# DUF2188 domain-containing protein (Halieaceae): nanobody replacement trials

The target is a DUF2188 domain-containing protein from the bacterial family Halieaceae, and the sequence used here may be only one domain of it. The binder is a nanobody of 119 residues. Both chains are numbered sequentially as shown, so binder numbers do not follow an antibody numbering scheme.

Target sequence: MTDVYVVRNQLGHYWGKGKAWADGSDPRSVARFRHEDEAVNTLFELSSRDIELRGEVLAVTLSERGEPQVTPSDHPLPQEPEEDDEDAAAASGEDALSS

Starting binder sequence: QVQLVESGGGLVQAGGSLRLSCGASGTGSLPGYHGWYRQASGKQRELVASILIGYSTRYADSVKGRFTISRDNAKNTVYLQMNSLKPEDTAVYYCKADTFLDGRLLHYWGQGTQVTVSS

Co-folded model of the target and the binder:
């Protein structure tokens, strides 16, 4: 069993591979870090842009399929309805770090 | 509990310079992140400059090339050198430090220091 690190906020949302918060219902969307200090630095970077952020770093195990085993949040994601079909492909597959 | 104290604010003419200091006390561990924020009257507090220890510095676009954030680890003090000041830089400037303890992010704020740039 291999541990990885994930970043979770006060709503139980996880920092996602798409540089946005995810509710954890699809573990494939959750960014994972091999090293704790990478996750911690990501948390600091996020807090610089959102002074209300109350966040944590969690060590989680990978499933047999190689995805982080996270608990989905019951809190809804913030609505950003401006569907972004214009360049959705450019936003996918990115690293967890935002800048 | 970490306490942050800003100093170095004041009144300065446009084109002038100021150096803000943020001293930390009551520390058990060094913060991993420091940021300077400012709040102009009637506006929301905004990030001005930040330093992530061991990585990089960041600046708001409006201050790039004019402001420099730095840290003196021996004095546990973070600085904001502000050059070529403009009236729109007038604000209360706040120091922030973030620590990571027991798996959680902790925030600490200074009391703020007024910077006033006259035209």
């Amino acid at each position: 069993m291999t541990d990885v690190y994930v970043v979770r906020n006060q709503l139980g949302h996880y920092w996602g591979k798409g540089k946005a918060w995810a509710d954890g219902s699809d573990p494939r969307s959750v960014a994972r870090f091999r090293h704790e200090d990478e996750a911690v630095n990501t948390l600091f970077e996020l807090s610089s842009r959102d002074i209300e952020l109350r966040g944590e770093v969690l060590a989680v195990t990978l499933s047999e399929r190689g995805e982080p085993q996270v608990t989905p949040s019951d809190h809804p994601l913030p609505q950003e309805p401006e569907e972004d079909d214009e360049d959705a492909a450019a936003a996918s597959g990115e690293d967890a770090l935002s800048s | 509990q970490v306490q942050l104290v800003e100093s170095g604010g004041g009144l300065v003419q446009a084109g002038g310079s100021l150096r803000l200091s943020c001293g930390a006390s009551g520390t058990g561990s060094l913060p991993g992140y420091h940021g300077w924020y400012r709040q102009a009257s009637g506006k929301q507090r905004e990030l001005v400059a930040s330093i992530l220890i061991g990585y990089s510095t960041r600046y708001a676009d409006s201050v790039k090339g004019r402001f420099t954030i730095s840290r003196d680890n021996a004095k546990n003090t973070v600085y904001l050198q502000m050059n070529s000041l403009k009236p729109e830089d007038t604000a209360v400037y706040y120091c922030k430090a973030d620590t990571f303890l027991d798996g959680r992010l902790l925030h600490y704020w200074g009391q703020g220091t007024q910077v006033t740039v006259s035209s």

Every structure here is a computed model, and every verdict on binding comes from a predicted interface score, not from a measurement.

The site on the target is built mainly from a helical stretch, Glu36 to Arg49, followed by a loop from Ile51 to Gly55 and a short strand at Glu56 and Val57. Its center is greasy: Val40, Leu43 and Phe44 on the helical side, with Leu53 and Val57 nearby. Around this lie polar and charged residues, among them Asp37, Asn41, Ser47, Arg49, Arg54 and Glu56.

In the starting model, CDR3 covers most of this ground. Phe100 and Leu105 sit on the greasy center, Asp98 lies against Phe44 and hydrogen-bonds to Ser47, and Arg104 pairs with Glu56. Tyr33 in CDR1 and Leu52 in CDR2 also reach Phe44. The framework residues Tyr37 and Trp109 rest on Ile51. Each trial below changes the current lead, which at first is this starting design.

Trial 1. The replacement is Arg104→Ile in CDR3. Arg104 forms a salt bridge with the target's Glu56, at the strand edge of the site. The variant is expected to be a weaker binder, so the starting design remains the current lead. Ile104 makes only slight contact with Gly55 and Glu56. The likely reason is charge: isoleucine cannot pair with the acidic Glu56.

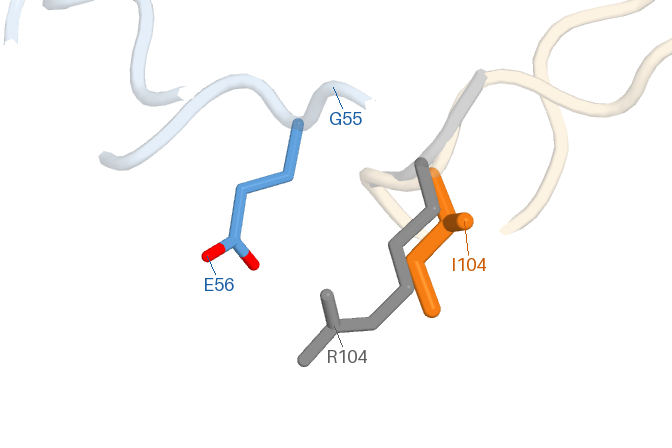
Trial 1, Arg104→Ile, near the target's Gly55 and Glu56, with the old side chain in gray, the new one in orange and the target's residues in blue. In every panel, a dashed line is a polar contact in that particular model; the description keeps to bonds found in a majority of the models.

Trial 2. The replacement is Asp98→Met, also in CDR3. Asp98 lies against the target's Phe44 and hydrogen-bonds to Ser47. The variant outperforms the starting design in silico and becomes the current lead. Met98 rests on both Phe44 and Ser47. Elsewhere, the binder's His107 now lies against Arg54, while Lys96 loses its hydrogen bond to the backbone of Ser47 and Phe100 loses contact with Leu43 and Phe44. The gain probably reflects a greasy side chain suiting Phe44 better than a charged one, enough to offset those losses.

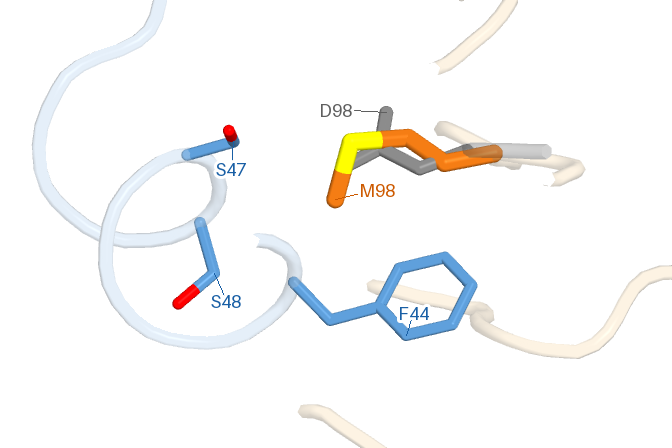
Trial 2, Asp98→Met, near the target's Phe44, Ser47 and Ser48.

Trial 3. The replacement is His107→Ser, near the end of CDR3. In the current lead, His107 lies against the target's Arg54. The change is predicted to weaken binding, and the lead stays as it was. Ser107 keeps no lasting contact with the target, although the neighboring Leu105 gains a backbone-to-backbone hydrogen bond with Gly55. Serine is probably too small to replace the surface that histidine offers to Arg54.

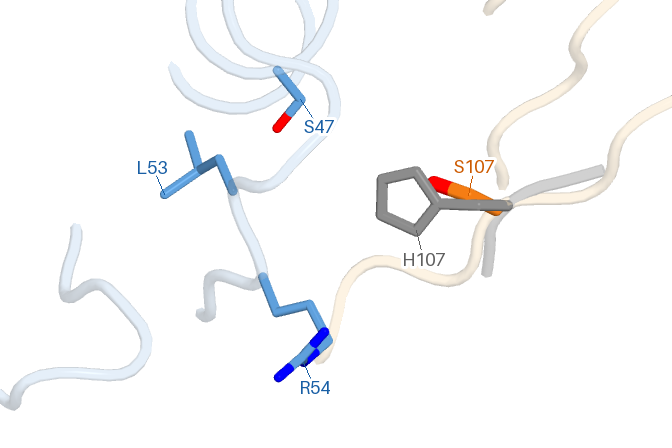
Trial 3, His107→Ser, near the target's Ser47, Leu53 and Arg54.

Trial 4. The replacement is His107→Ile, at the same position and with the same starting contact, Arg54. This variant underperforms the current lead in silico by a wide margin and is not carried forward. Ile107 only grazes Leu53. Lys96 regains its hydrogen bond to the backbone of Ser47, but the salt bridge between the binder's Arg104 and Glu56 disappears. A greasy side chain is likely a poor partner for the charged Arg54, and the lost salt bridge may add to the cost.

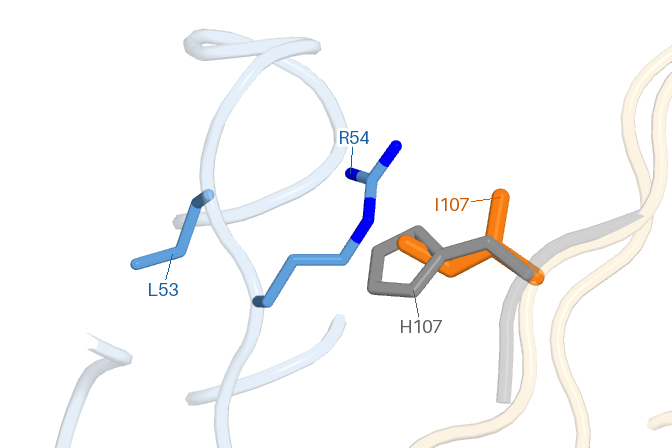
Trial 4, His107→Ile, near the target's Leu53 and Arg54.

Trial 5. The replacement is Leu105→Gly in CDR3. Leu105 covers the target's Leu43 and Phe44, in the greasy center of the site. The prediction is for much weaker binding, and the lead is unchanged. The model no longer settles on a trustworthy placement of the binder, so contacts for Gly105 cannot be read. Glycine has no side chain with which to cover Leu43 and Phe44, which probably explains the drop.

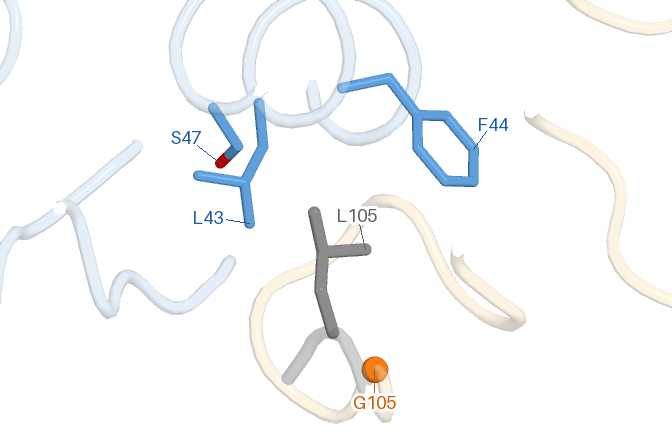
Trial 5, Leu105→Gly, near the target's Leu43, Phe44 and Ser47.

Trial 6. The replacement is Phe100→Leu, again in CDR3. Phe100 bridges two greasy target residues, Val40 on the helical side and Val57 on the strand. The variant is expected to be a weaker binder than the current lead, which stands. Leu100 still touches Val40 but no longer Val57. Two hydrogen bonds appear nearby, one between the backbones of Leu105 and Gly55 and one from His107 to the backbone of Leu53, yet they do not rescue the prediction. Leucine is greasy but smaller than phenylalanine, and probably covers too little here.

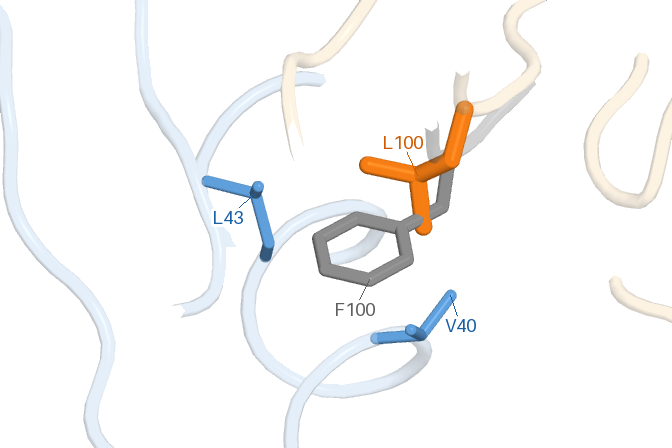
Trial 6, Phe100→Leu, near the target's Val40 and Leu43.

Trial 7. The replacement is Met98→Thr, at the position changed in trial 2. Met98 touches the target's Phe44 and Ser47. Binding is predicted to weaken greatly, and methionine is kept. As in trial 5, the model gives no reliable placement, so the new contacts are unknown. Threonine is shorter and more polar than methionine, and likely covers Phe44 less well.

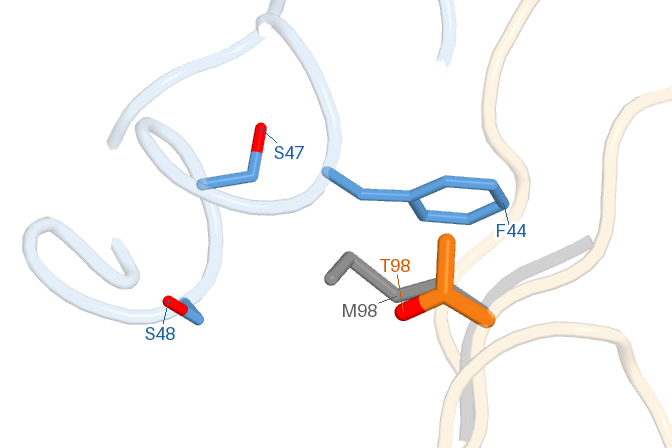
Trial 7, Met98→Thr, near the target's Phe44, Ser47 and Ser48.

Trial 8. The replacement is Thr99→Glu, next door in CDR3. Thr99 makes only marginal contact with the target's Phe44. In silico the variant performs about as well as the current lead, which is retained. Glu99 is just as marginal, while its neighbor Phe100 picks up contact with Phe44. A side chain that hardly meets the target probably has little influence, whatever its charge.

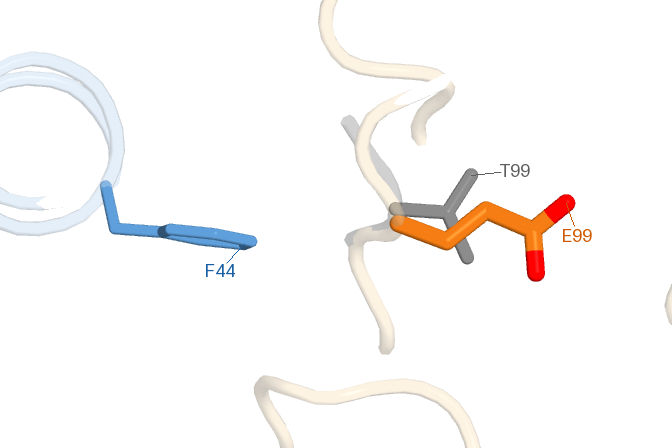
Trial 8, Thr99→Glu, near the target's Phe44.

Trial 9. The replacement is Phe100→Lys, returning to the residue that spans Val40 and Val57. Compared with the current lead, the variant is expected to be a weaker binder, and it is dropped. Lys100 keeps contact with Val40 and gains a salt bridge with the target's Glu36, but it loses Val57. As with leucine in trial 6, the aromatic surface is gone, and the new charge pair does not seem to make up for it.

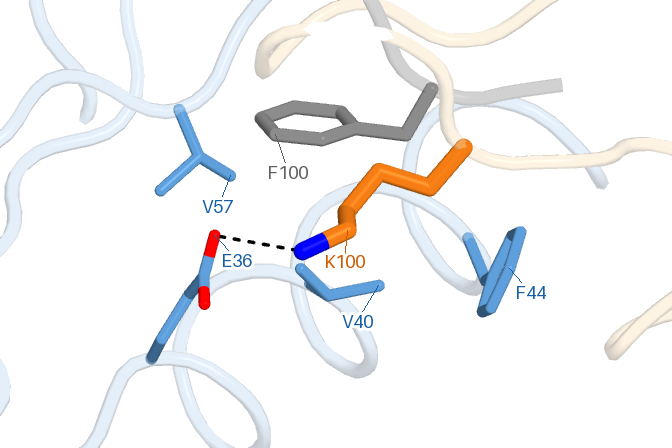
Trial 9, Phe100→Lys, near the target's Glu36, Val40, Phe44 and Val57.

Trial 10. The replacement is Tyr33→Ile in CDR1. Tyr33 lies against the target's Phe44 and Ser48. The variant underperforms in silico, so tyrosine stays in the lead. Ile33 holds no steady contact with the target, and the binder's Leu52 also loses Asn41. Lys96 recovers its hydrogen bond to the backbone of Ser47, without lifting the result. The likely cause is the loss of a large aromatic side chain beside Phe44.

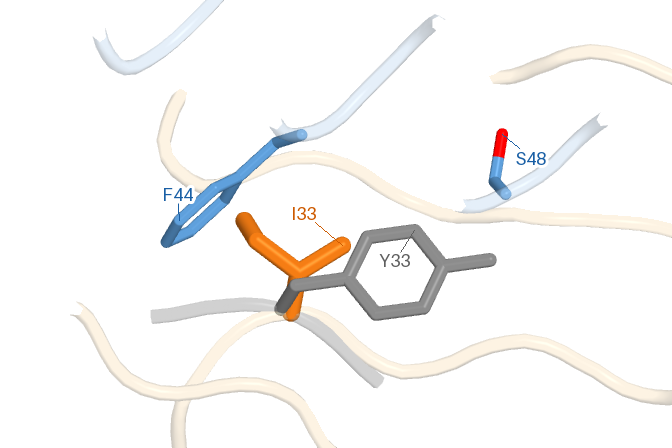
Trial 10, Tyr33→Ile, near the target's Phe44 and Ser48.

Trial 11. The replacement is Leu52→Phe in CDR2. Leu52 touches the target's Asn41 and Phe44. Predicted binding is essentially unchanged, and the current lead is kept. Phe52 still meets Phe44 but exchanges Asn41 for Glu45, and the whole binder shifts somewhat on the target. Both side chains are greasy enough to sit on Phe44, which may be why neither has an advantage.

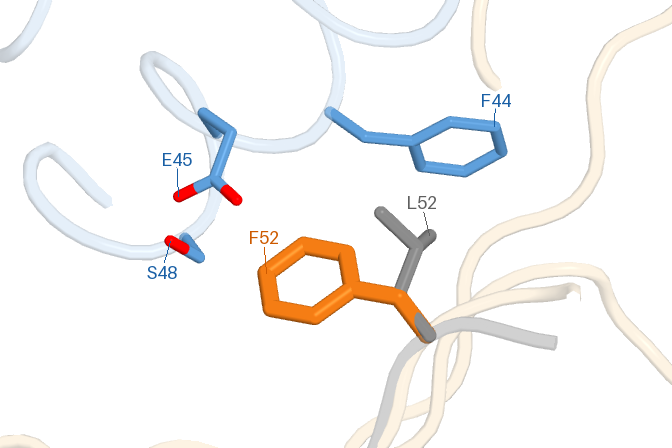
Trial 11, Leu52→Phe, near the target's Phe44, Glu45 and Ser48.

Trial 12. The replacement is Tyr33→Trp, at the CDR1 position seen in trial 10. Tyr33 again starts in contact with the target's Phe44 and Ser48. This change is predicted to strengthen binding, and the variant, carrying both Met98 and Trp33, becomes the current lead. Trp33 touches the same two residues, so the contacts alone do not explain the gain. Tryptophan's larger aromatic surface against Phe44 is a plausible reason.

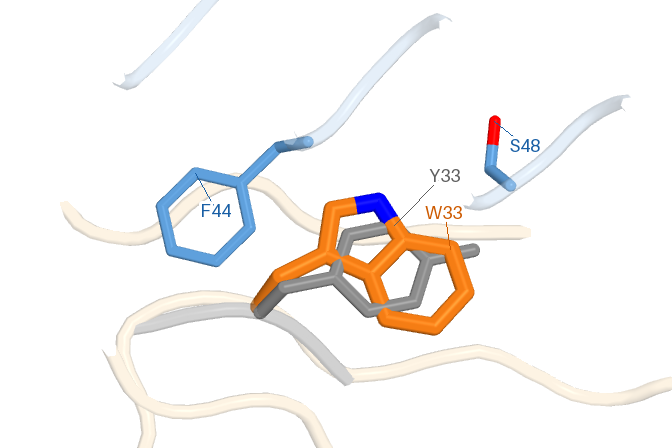
Trial 12, Tyr33→Trp, near the target's Phe44 and Ser48.

Trial 13. The replacement is Arg58→His in CDR2. Arg58 sits close to the target's Arg49, which carries the same positive charge. The variant comes out level with the current lead in silico and is not adopted. His58 has no lasting contact with the target. Removing the like charge might have been expected to help, but no clear benefit is predicted, and the contacts do not say why.

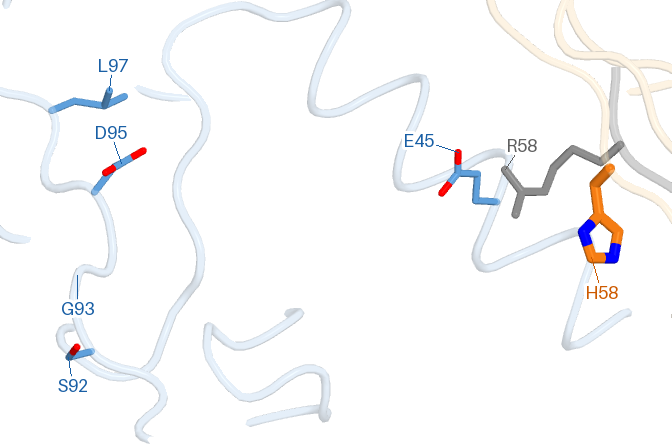
Trial 13, Arg58→His, near the target's Glu45, Ser92, Gly93, Asp95 and Leu97.

Trial 14. The replacement is Arg104→Ile, the same change as in trial 1 but now made alongside Met98 and Trp33. In this lead Arg104 lies against the target's Glu56, without the salt bridge seen in the starting model. Here the replacement is expected to bind about as well as the lead, which stays in place. Ile104 again makes only slight contact with Gly55 and Glu56. With no salt bridge to lose, the change probably costs less than it did before.

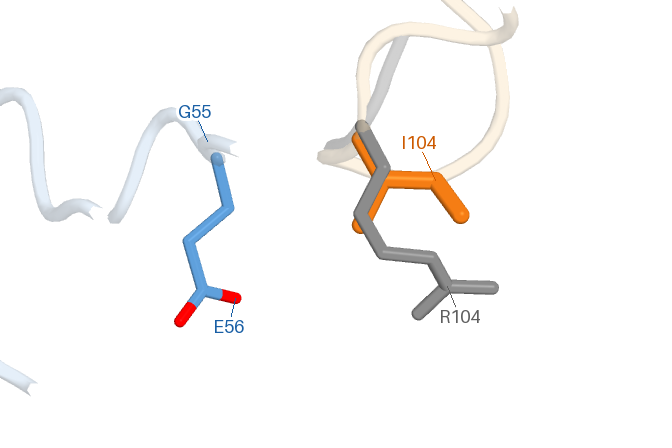
Trial 14, Arg104→Ile, near the target's Gly55 and Glu56.

Trial 15. The replacement is Tyr55→Arg in CDR2. Tyr55 hydrogen-bonds to the target's Asp37 and rests on Asn41. No real change in binding is predicted, and the lead keeps its tyrosine. Arg55 has only a light touch on Asn41 and forms no salt bridge with Asp37, despite their opposite charges. The tyrosine contacts therefore seem to contribute little to the prediction.

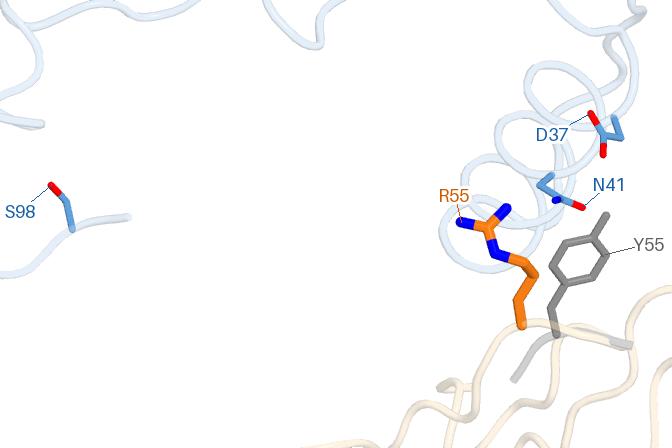
Trial 15, Tyr55→Arg, near the target's Asp37, Asn41 and Ser98.

Trial 16. The replacement is Thr99→Phe, at the CDR3 position that took glutamate in trial 8. Thr99 has its usual faint contact with the target's Phe44. The variant matches the current lead in silico, which is therefore left as it is. Phe99 touches Phe44 just as faintly. Added greasy surface probably brings little when the side chain does not settle on the target.

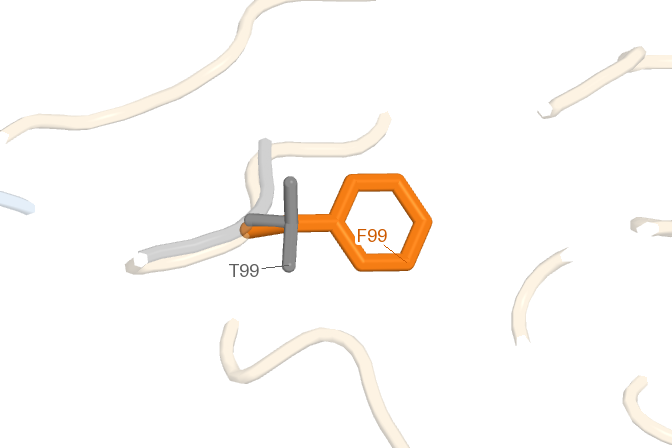
Trial 16, Thr99→Phe, where no target residue lies close enough to be drawn.

The overall best is the lead from trial 12, which differs from the starting design by Asp98→Met/Tyr33→Trp. It is predicted to be a far stronger binder than the start, and its modelled interface is a confident one. Whether it binds in reality is unknown.

Final binder sequence: QVQLVESGGGLVQAGGSLRLSCGASGTGSLPGWHGWYRQASGKQRELVASILIGYSTRYADSVKGRFTISRDNAKNTVYLQMNSLKPEDTAVYYCKAMTFLDGRLLHYWGQGTQVTVSS

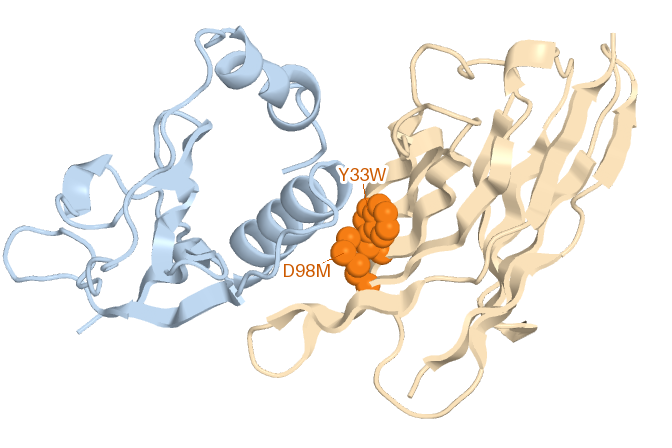
The whole final complex, with the target in pale blue, the binder in pale orange and the side chains that differ from the start as orange spheres.

What this target wants from a binder

The predictions favor a greasy, partly aromatic surface centered on the target's Phe44. Position 98 calls for a greasy side chain long enough to cover Phe44 and Ser47: methionine is preferred to aspartate, and threonine fares badly. Position 33 calls for a large aromatic, with tryptophan ahead of tyrosine and isoleucine behind both. At position 100, phenylalanine does better than leucine or lysine, probably because it reaches both Val40 and Val57. Leu105 should keep its greasy side chain over Leu43 and Phe44, since glycine there is very costly.

At the edge of the site, His107 suits Arg54 better than serine and far better than isoleucine. Arg104 is less certain: losing it hurts in the starting design but hardly matters in the later lead, where its salt bridge with Glu56 is already absent.

Positions 52, 55, 58 and 99 tolerate the replacements tried, so they look like poor places to seek large gains, though few alternatives have been tested. Tyr37, Lys96, Gly103 and Trp109 also make contacts in one or more models, but were never replaced, so their importance remains open.

The main things to avoid are small or polar side chains over Phe44, and trading the aromatic at position 100 for a charge, even one that finds a partner in Glu36.